# Antibody variants against a DUF2098 domain-containing protein

The target was a DUF2098 domain-containing protein: MMTEQEKKQKKKKEGVKVTVKYDFIPELIGKLVAVEVDGKDDFLSGMIIDNSTFWIKFQDVNGRIVYLNKAYLKSIIPLK

The starting antibody Fv, numbered sequentially along each chain: VH: QVQLQESGPGLVKPSQTLSLTCSFSGFSEPVKKQRAGWIRQPSGKGLEWLAYISRYDRKHYNPSLKSRLTISKDTSKNQVSLKITSVTAADTAVYFCARAYNKFFDYWGQGTLVTVSS VL: DIQMTQSTSSLSASVGDRVTITCRASQRLYGLIAWYQQKPGKAVKLLIYWATYLQSGVPSRFSGSGSGTDYTLTISSLQQEDFATYFCQQHLNWPLTFGQGTKLEIK

Co-folded model of the target and the binder:
């Protein structure tokens, strides 16, 4: 998450308006996903409940809460 | 072009051990890094999952066959194998090997018929 | 164990028809279902995975839908080569289980 100071510095440097998204996880909150975790055999299936800078609060299909470190996620696939 | 080929004995006598092999060819990764499974189909019947082996050699078996099943990899031959001990006539079926992605099977062999008969 | 039920064992249709094949699970699957096509003498072919994702090389006339316990495979305009047996498979939990199959025949 950019600080207010970083946001101001970015605006100062730009002669061209470019907006960069830092995190796509907010659009997945409340959605069923399959998550590929580095070093795990199986995809984890469940719902993204909440999001922080480095962690996703995830409820698996058995109802268990797991906090996933974003550094170890290889892919997140929305389920329908 | 990717290919899976089952090989088996054709005919096995009751009480013996059924041994099947599956050769992987044309895949970008060797069998050591593959997920695989075995599925069978008795004549005129549906598909029955038997066994699964993961990329990290974790194994899962159909509990209806209990401890009669063994799945393994032979990385030097790029093969996956299945053994079924103490066979009966109920084990007569076409046996398929398949490559798995997650817990579903994206490539299948053509199958090999195994008949259990005296 | 999760039981998968395909209530229709065979279905007759003509080329050009829209066909739906249904599958019901004994518990919620969260979209963790695959569909397969089987023809005599040929390798089984994956069509659909994660309920709606089309496998590479499968024609776009095939689609999957559903949620909860009820799922469908749809063929939007039946072709001659689509006459086969179709199986659903849940990939949520062990043991992996298939429906009994639905045979699609020429009317």
């Amino acid at each position: 998450m950019m600080t207010e100071q970083e946001k101001k510095q970015k605006k100062k440097k730009e002669g061209v308006k470019v907006t960069v998204k830092y995190d796509f996880i907010p659009e997945l909150i409340g959605k069923l996903v399959a998550v590929e975790v580095d070093g795990k055999d199986d995809f984890l299936s469940g719902m993204i409940i909440d999001n922080s800078t480095f962690w996703i609060k995830f409820q698996d299909v058995n109802g268990r809460i797991v906090y996933l470190n974003k550094a170890y996620l290889k892919s997140i696939i929305p389920l329908k | 072009q990717v290919q899976l080929q089952e090989s088996g004995p054709g005919l096995v006598k009751p009480s013996q051990t059924l041994s099947l092999t599956c050769s992987f060819s044309g895949f970008s990764e060797p069998v050591k890094k593959q997920r695989a499974g075995w599925i069978r189909q008795p004549s005129g019947k549906g598909l029955e999952w038997l066994a699964y082996i993961s990329r990290y050699d974790r194994k899962h078996y159909n509990p209806s066959l209990k401890s009669r099943l063994t799945i393994s990899k032979d990385t030097s031959k790029n093969q996956v194998s299945l053994k079924i001990t103490s066979v009966t006539a109920a084990d007569t079926a076409v046996y398929f090997c398949a490559r798995a992605y997650n817990k579903f099977f994206d490539y299948w062999g053509q199958g090999t018929l195994v008949t259990v008969s005296s | 164990d999760i039981q998968m039920t395909q209530s229709t064992s065979s279905l007759s249709a003509s080329v050009g028809d829209r066909v739906t094949i249904t599958c019901r699970a004994s518990q919620r699957l969260y979209g963790l279902i695959a569909w397969y096509q089987q023809k005599p003498g040929k390798a089984v072919k994956l069509l659909i995975y994660w309920a709606t994702y089309l496998q590479s090389g499968v024609p776009s006339r095939f689609s999957g839908s559903g949620s909860g316990t009820d799922y469908t495979l749809t063929i939007s305009s039946l072709q001659q080569e689509d006459f086969a047996t179709y199986f659903c498979q849940q990939h949520l939990n062990w043991p992996l289980t298939f429906g009994q199959g639905t045979k699609l025949e020429i009317k």

All structures and binding outcomes described here were predicted by computation, and none was measured.

## The heavy-chain CDR-H3 loop at target Asp42 and Phe43

The first design carried heavy-chain p.Tyr101Val, and its predicted effect was negative, leaving the start as the running best. Tyrosine had rested against target Phe43, whereas valine could not be placed reliably. A short, branched side chain probably could not replace the contact between aromatic rings.

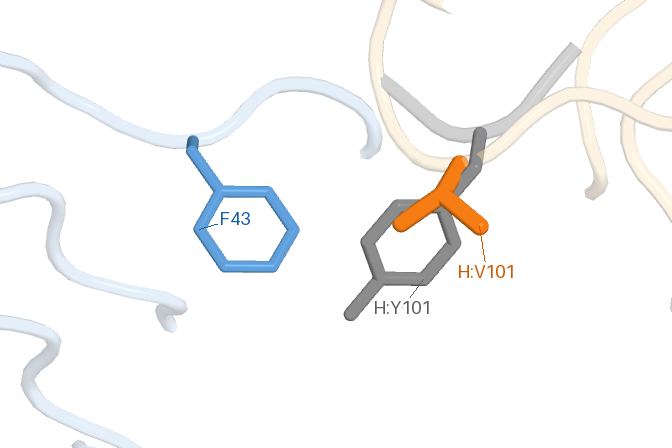
Heavy-chain p.Tyr101Val beside target Phe43, with the old side chain in gray, the new one in orange and the target in blue. Throughout, dashed lines are the polar contacts of just the one model drawn; the text goes by what most predictions agree on, which may be fewer bonds.

Heavy-chain p.Asn102Asp had a positive predicted effect and entered the running best. Both asparagine and aspartate lay against target Phe43. The edit added a negative charge while preserving size and shape, but the contacts did not explain the gain.

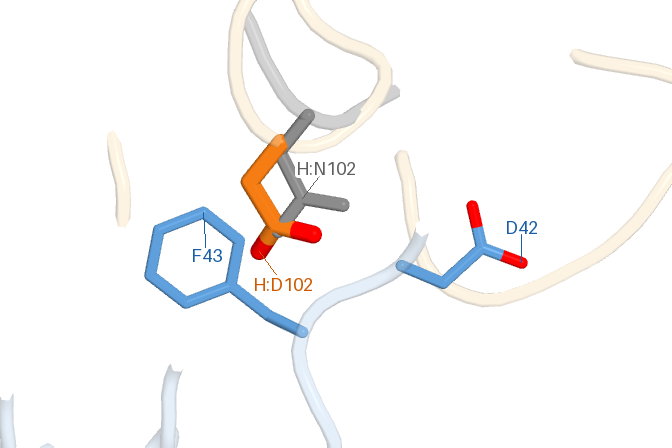
Heavy-chain p.Asn102Asp with target Asp42 and Phe43.

For heavy-chain p.Lys103Thr, the predicted effect was strongly negative, and lysine stayed. It had only grazed target Asp42, yet threonine had no dependable placement. A long, positive side chain near this acidic loop may have mattered more than the light contact suggested.

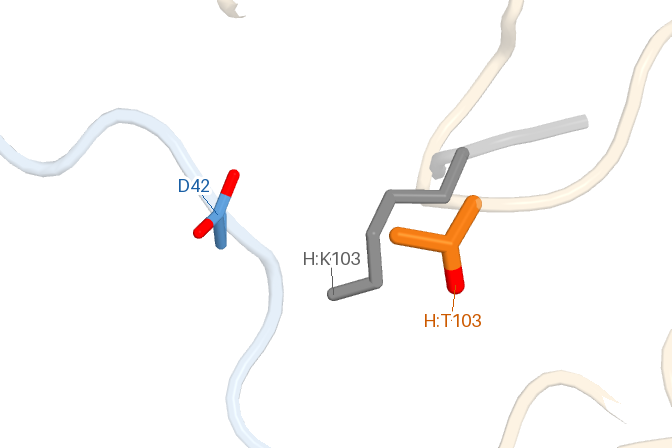
Heavy-chain p.Lys103Thr with target Asp42.

## The light-chain CDR-L1 loop at target Leu32 and Val61

Light-chain p.Tyr30Phe was about neutral in the prediction, so the running best kept tyrosine. Either ring lay against target Leu32 and Val61, suggesting that the hydroxyl contributed little at this hydrophobic patch.

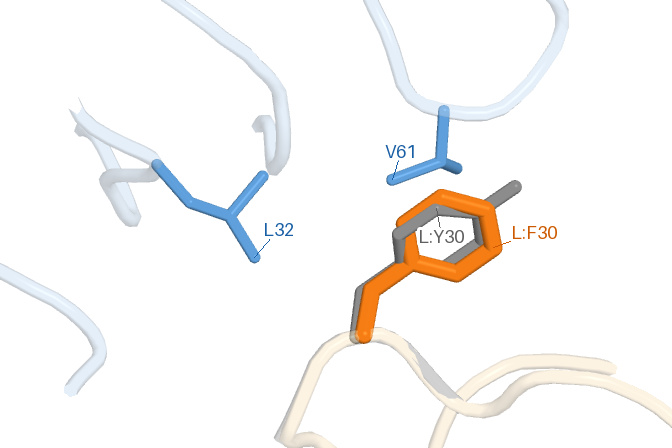
Light-chain p.Tyr30Phe with target Leu32 and Val61.

## The heavy-chain loops along target Asp41 to Phe43

The predicted effect of heavy-chain p.Arg55Trp was negative, and the edit was dropped. Arginine had sat near target Lys74, another positive residue, while tryptophan just brushed target Asp41. Removing an apparent repulsion was not enough, perhaps because arginine suited the otherwise acidic neighborhood.

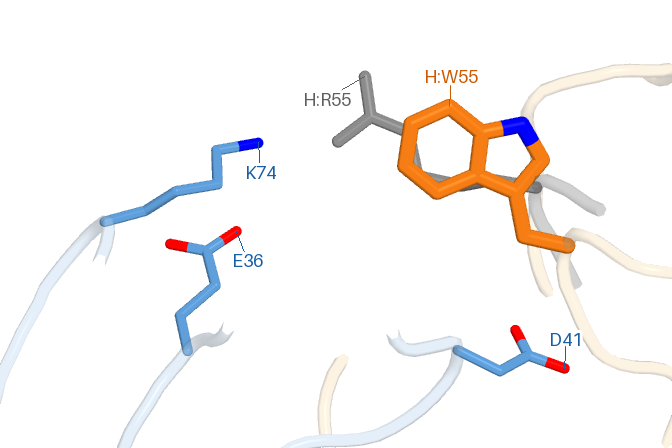
Heavy-chain p.Arg55Trp with target Glu36, Asp41 and Lys74.

Heavy-chain p.Asp102Pro gave a negative predicted effect, so aspartate remained. Proline still met target Phe43, and heavy-chain Lys103 gained packing and a salt bridge with target Asp42. Those gains may have been outweighed by proline's constraint on the backbone or the loss of aspartate's charge.

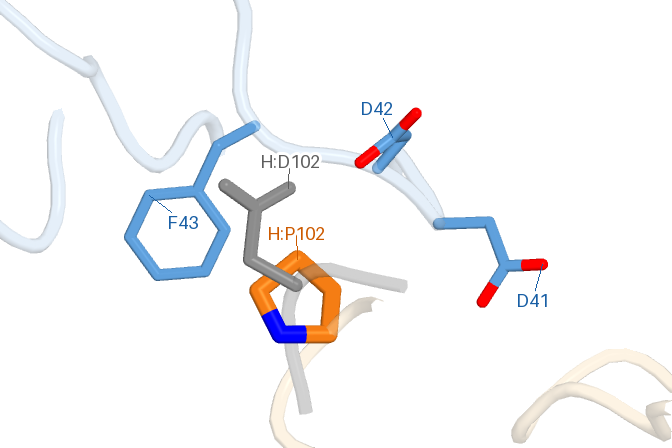
Heavy-chain p.Asp102Pro with target Asp41, Asp42 and Phe43.

## The light-chain loops on the target's hydrophobic surface

With light-chain p.Tyr30Glu, the predicted effect was negative, and tyrosine was retained. Glutamate touched target Val61 but lost the contact with target Leu32. Since phenylalanine had been tolerated, this patch appeared to prefer an aromatic ring to a charged group that is costly to remove from water.

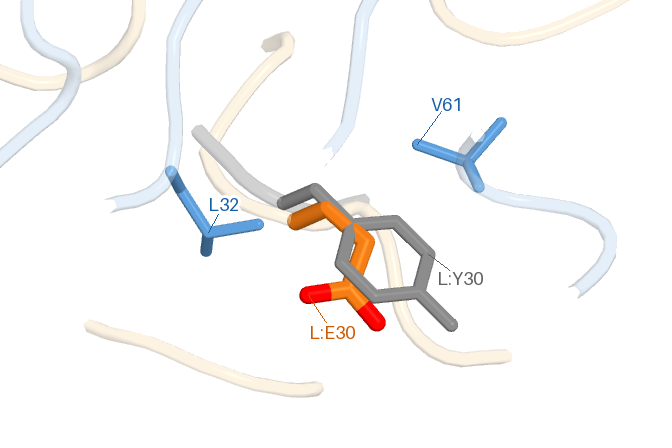
Light-chain p.Tyr30Glu with target Leu32 and Val61.

Light-chain p.Trp50Gln had a large negative predicted effect and was set aside. Tryptophan had spanned target Ala34, Phe43, Ile77 and Leu79, whereas glutamine's position was uncertain. The smaller, polar side chain probably could not cover such a broad nonpolar surface.

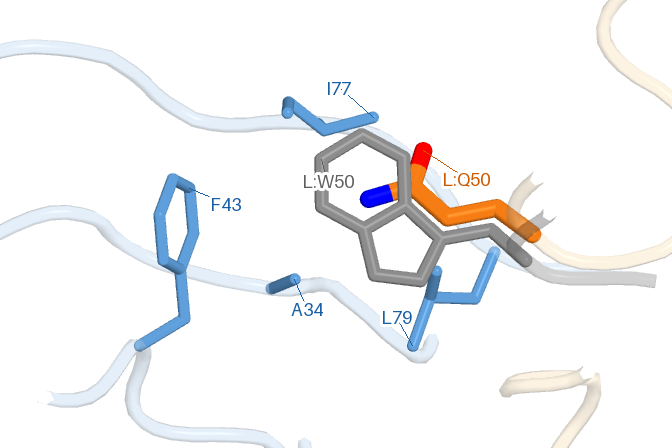
Light-chain p.Trp50Gln with target Ala34, Phe43, Ile77 and Leu79.

## The tip of the heavy-chain CDR-H3 loop

The next design carried heavy-chain p.Asp102Glu, whose predicted effect was negative, and the running best was unchanged. Contact with target Phe43 persisted, but target Asp41 lost a backbone hydrogen bond from heavy-chain Tyr56 and a salt bridge with heavy-chain Arg58. With the charge conserved, the extra methylene may have shifted the fit of the neighboring loop.

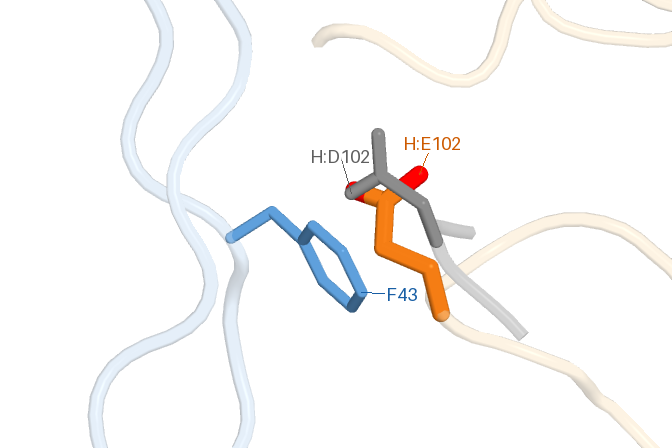
Heavy-chain p.Asp102Glu with target Phe43.

For heavy-chain p.Asp102Trp, the prediction was strongly negative, and aspartate stayed. Its contact with target Phe43 gave way to a tryptophan with no well-defined position. Taken together, the variants suggested a site with little spare room, best served by a short acidic side chain.

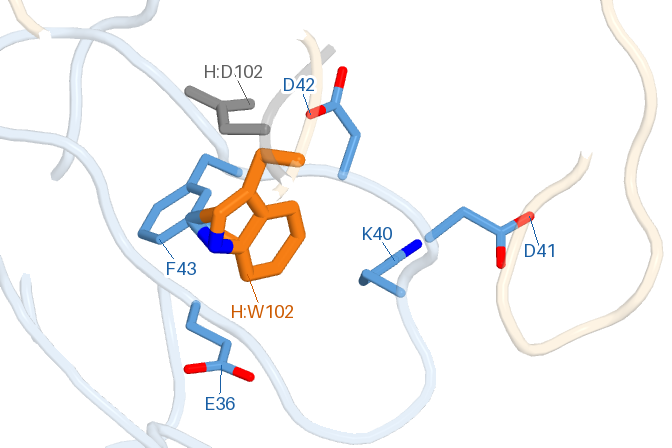
Heavy-chain p.Asp102Trp with target Glu36, Lys40, Asp41, Asp42 and Phe43.

Heavy-chain p.Lys103Tyr produced a large negative predicted effect and was not kept. Lysine had lightly touched target Asp42, while tyrosine could not be modelled with confidence. Both a small polar residue and a large aromatic one had now fared badly here, pointing to lysine's charge or flexible reach as the useful property.

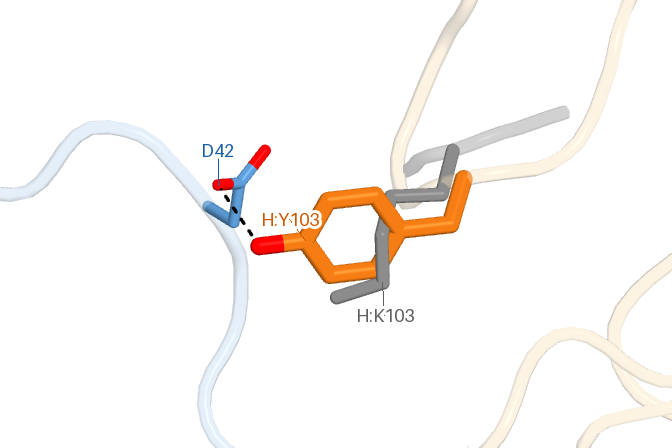
Heavy-chain p.Lys103Tyr with target Asp42.

## The light-chain CDR-L3 loop

The predicted effect of light-chain p.Trp94Arg was strongly positive, and this design became the running best. Tryptophan had made no consistent contact with the target, whereas arginine formed a salt bridge with target Asp42.

The heavy-chain contacts also rearranged. Heavy-chain Arg35 exchanged its hydrogen bond to the backbone of target Asp41 for a salt bridge with target Glu36, and heavy-chain Tyr52 bonded to that backbone instead. Heavy-chain Tyr56 gave up its contacts with target Asp41 and gained a hydrogen bond to the backbone of target Gly39. The benefit plausibly came from both the new charge pair and a better seating of the acidic loop.

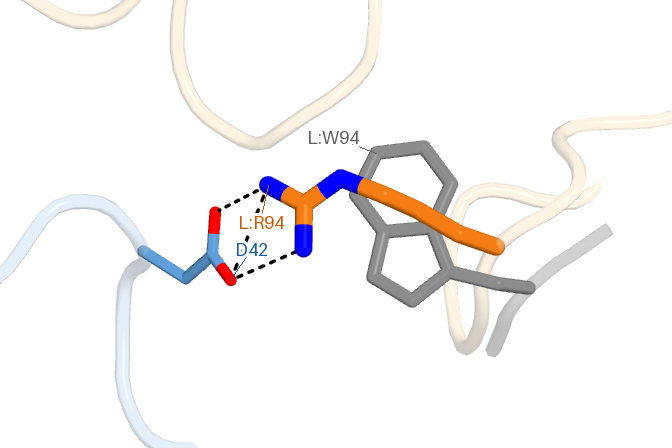
Light-chain p.Trp94Arg with target Asp42.

## The heavy-chain CDR-H2 and CDR-H1 loops at target Glu36 to Asp41

Heavy-chain p.Tyr56Lys had a negative predicted effect and was discarded. Tyrosine had lain along target Gly39 and Lys40, hydrogen bonding to target Asp38 and the Gly39 backbone. Lysine touched target Gly39 and Asp41 without those bonds.

Nearby, hydrogen bonds were lost from heavy-chain Tyr52 to the target Asp41 backbone, heavy-chain Arg58 to the target Gly39 backbone, and heavy-chain His60 to target Asp41. Heavy-chain Arg35 regained its bond to the target Asp41 backbone. Positive charge near an acidic loop apparently needed the appropriate geometry to help.

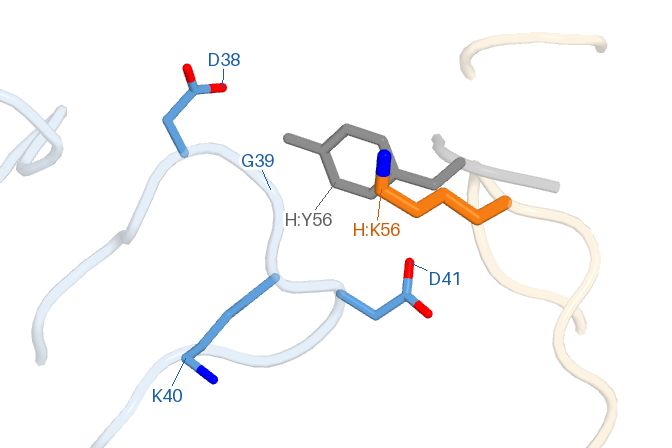
Heavy-chain p.Tyr56Lys with target Asp38, Gly39, Lys40 and Asp41.

With heavy-chain p.Tyr56Met, the predicted effect was negative, so tyrosine remained. Methionine covered target Gly39, Lys40 and Asp41, and its backbone bonded to the last of these. However, tyrosine's hydrogen bonds disappeared, and the surrounding bonds changed as they had with lysine. Hydrophobic packing seemed insufficient to hold that network in place.

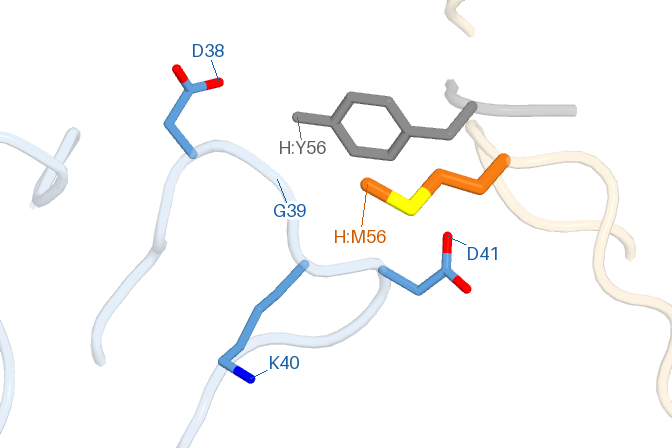
Heavy-chain p.Tyr56Met with target Asp38, Gly39, Lys40 and Asp41.

Heavy-chain p.Tyr56Asn came out negative in the prediction and was not carried forward. Asparagine touched and hydrogen bonded to target Asp41 in place of tyrosine's contacts, and the same neighboring bonds shifted. The replacements collectively suggested that this position needed tyrosine's combination of a rigid ring and a polar tip.

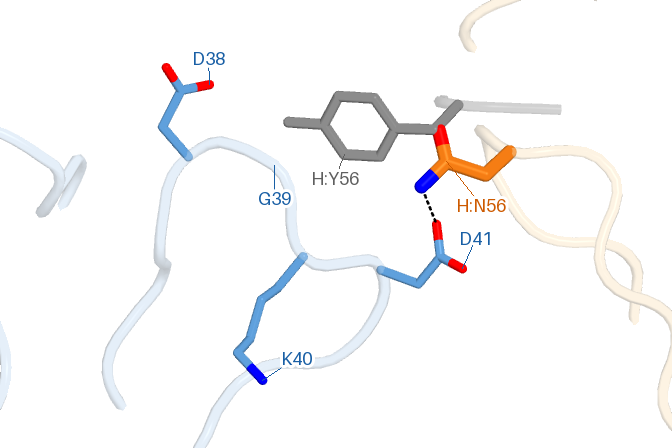
Heavy-chain p.Tyr56Asn with target Asp38, Gly39, Lys40 and Asp41.

For heavy-chain p.Arg35Leu, the predicted effect was negative, and the running best kept arginine. The salt bridge with target Glu36 vanished, and leucine settled against target Asp41, as did heavy-chain Tyr56. Heavy-chain Asp102 gained a hydrogen bond to the target Phe43 backbone, but target Asp41 lost its hydrogen bonds with heavy-chain Tyr52 and His60 and its packing with heavy-chain Arg58. The new contacts apparently did not repay the lost polar ones.

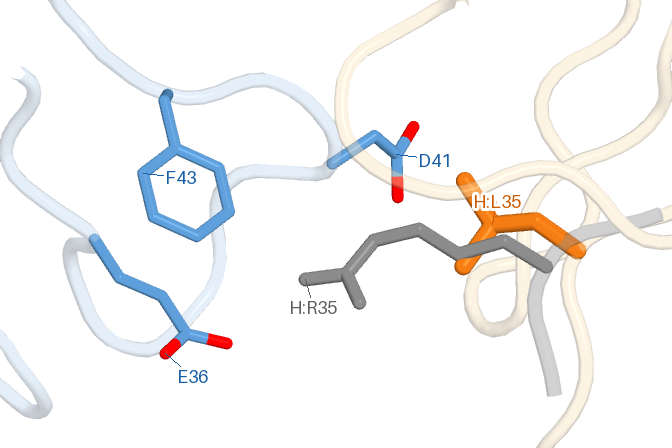
Heavy-chain p.Arg35Leu with target Glu36, Asp41 and Phe43.

## The light-chain CDR-L1 loop near the target's C-terminus

Light-chain p.Gly31Gln had a positive predicted effect and joined the running best. Glycine had no persistent contact with the target, while glutamine reached target Leu79 and Lys80. The added side chain probably helped by extending the interface onto nearby surface.

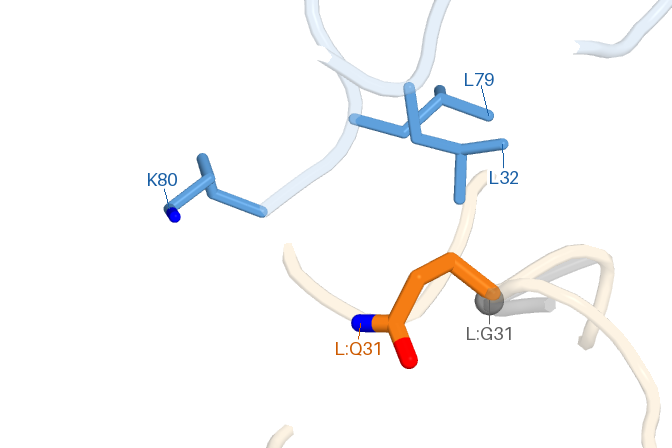
Light-chain p.Gly31Gln with target Leu32, Leu79 and Lys80.

## The whole interface

The best design overall combined heavy-chain p.Asn102Asp with light-chain p.Trp94Arg and p.Gly31Gln. Relative to the start, the predicted effect was strongly positive, and the interface was modelled with confidence.

Its sequence was: VH: QVQLQESGPGLVKPSQTLSLTCSFSGFSEPVKKQRAGWIRQPSGKGLEWLAYISRYDRKHYNPSLKSRLTISKDTSKNQVSLKITSVTAADTAVYFCARAYDKFFDYWGQGTLVTVSS VL: DIQMTQSTSSLSASVGDRVTITCRASQRLYQLIAWYQQKPGKAVKLLIYWATYLQSGVPSRFSGSGSGTDYTLTISSLQQEDFATYFCQQHLNRPLTFGQGTKLEIK

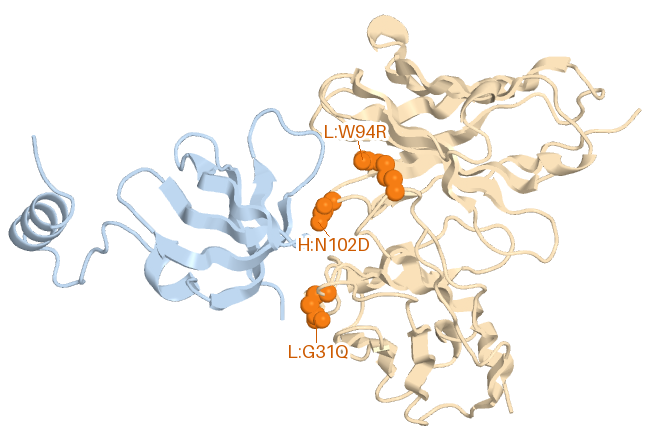
The whole final complex, with the target in pale blue, the binder in pale orange and the side chains that differ from the start as orange spheres.

At the target's acidic stretch, the predictions favored well-placed positive side chains: light-chain Arg94 and heavy-chain Lys103 by target Asp42, and heavy-chain Arg35 by target Glu36. They favored tyrosine at heavy-chain position 56, alongside the hydrogen bonds from heavy-chain Tyr52, Ser54, Arg58 and His60 to the target loop around Gly39 and Asp41.

On the hydrophobic surface, they favored aromatic rings: heavy-chain Tyr101 on target Phe43, light-chain Trp50 across target Ala34, Phe43, Ile77 and Leu79, and tyrosine or phenylalanine at light-chain position 30. A compact aspartate did best at heavy-chain position 102, and glutamine at light-chain position 31 added reach toward the target's C-terminus.

The predictions disfavored trading those rings for nonaromatic side chains, or placing proline or a larger residue at heavy-chain position 102. They also disfavored removing the positive residues at heavy-chain positions 35, 55 and 103, even where a contact looked marginal or repulsive.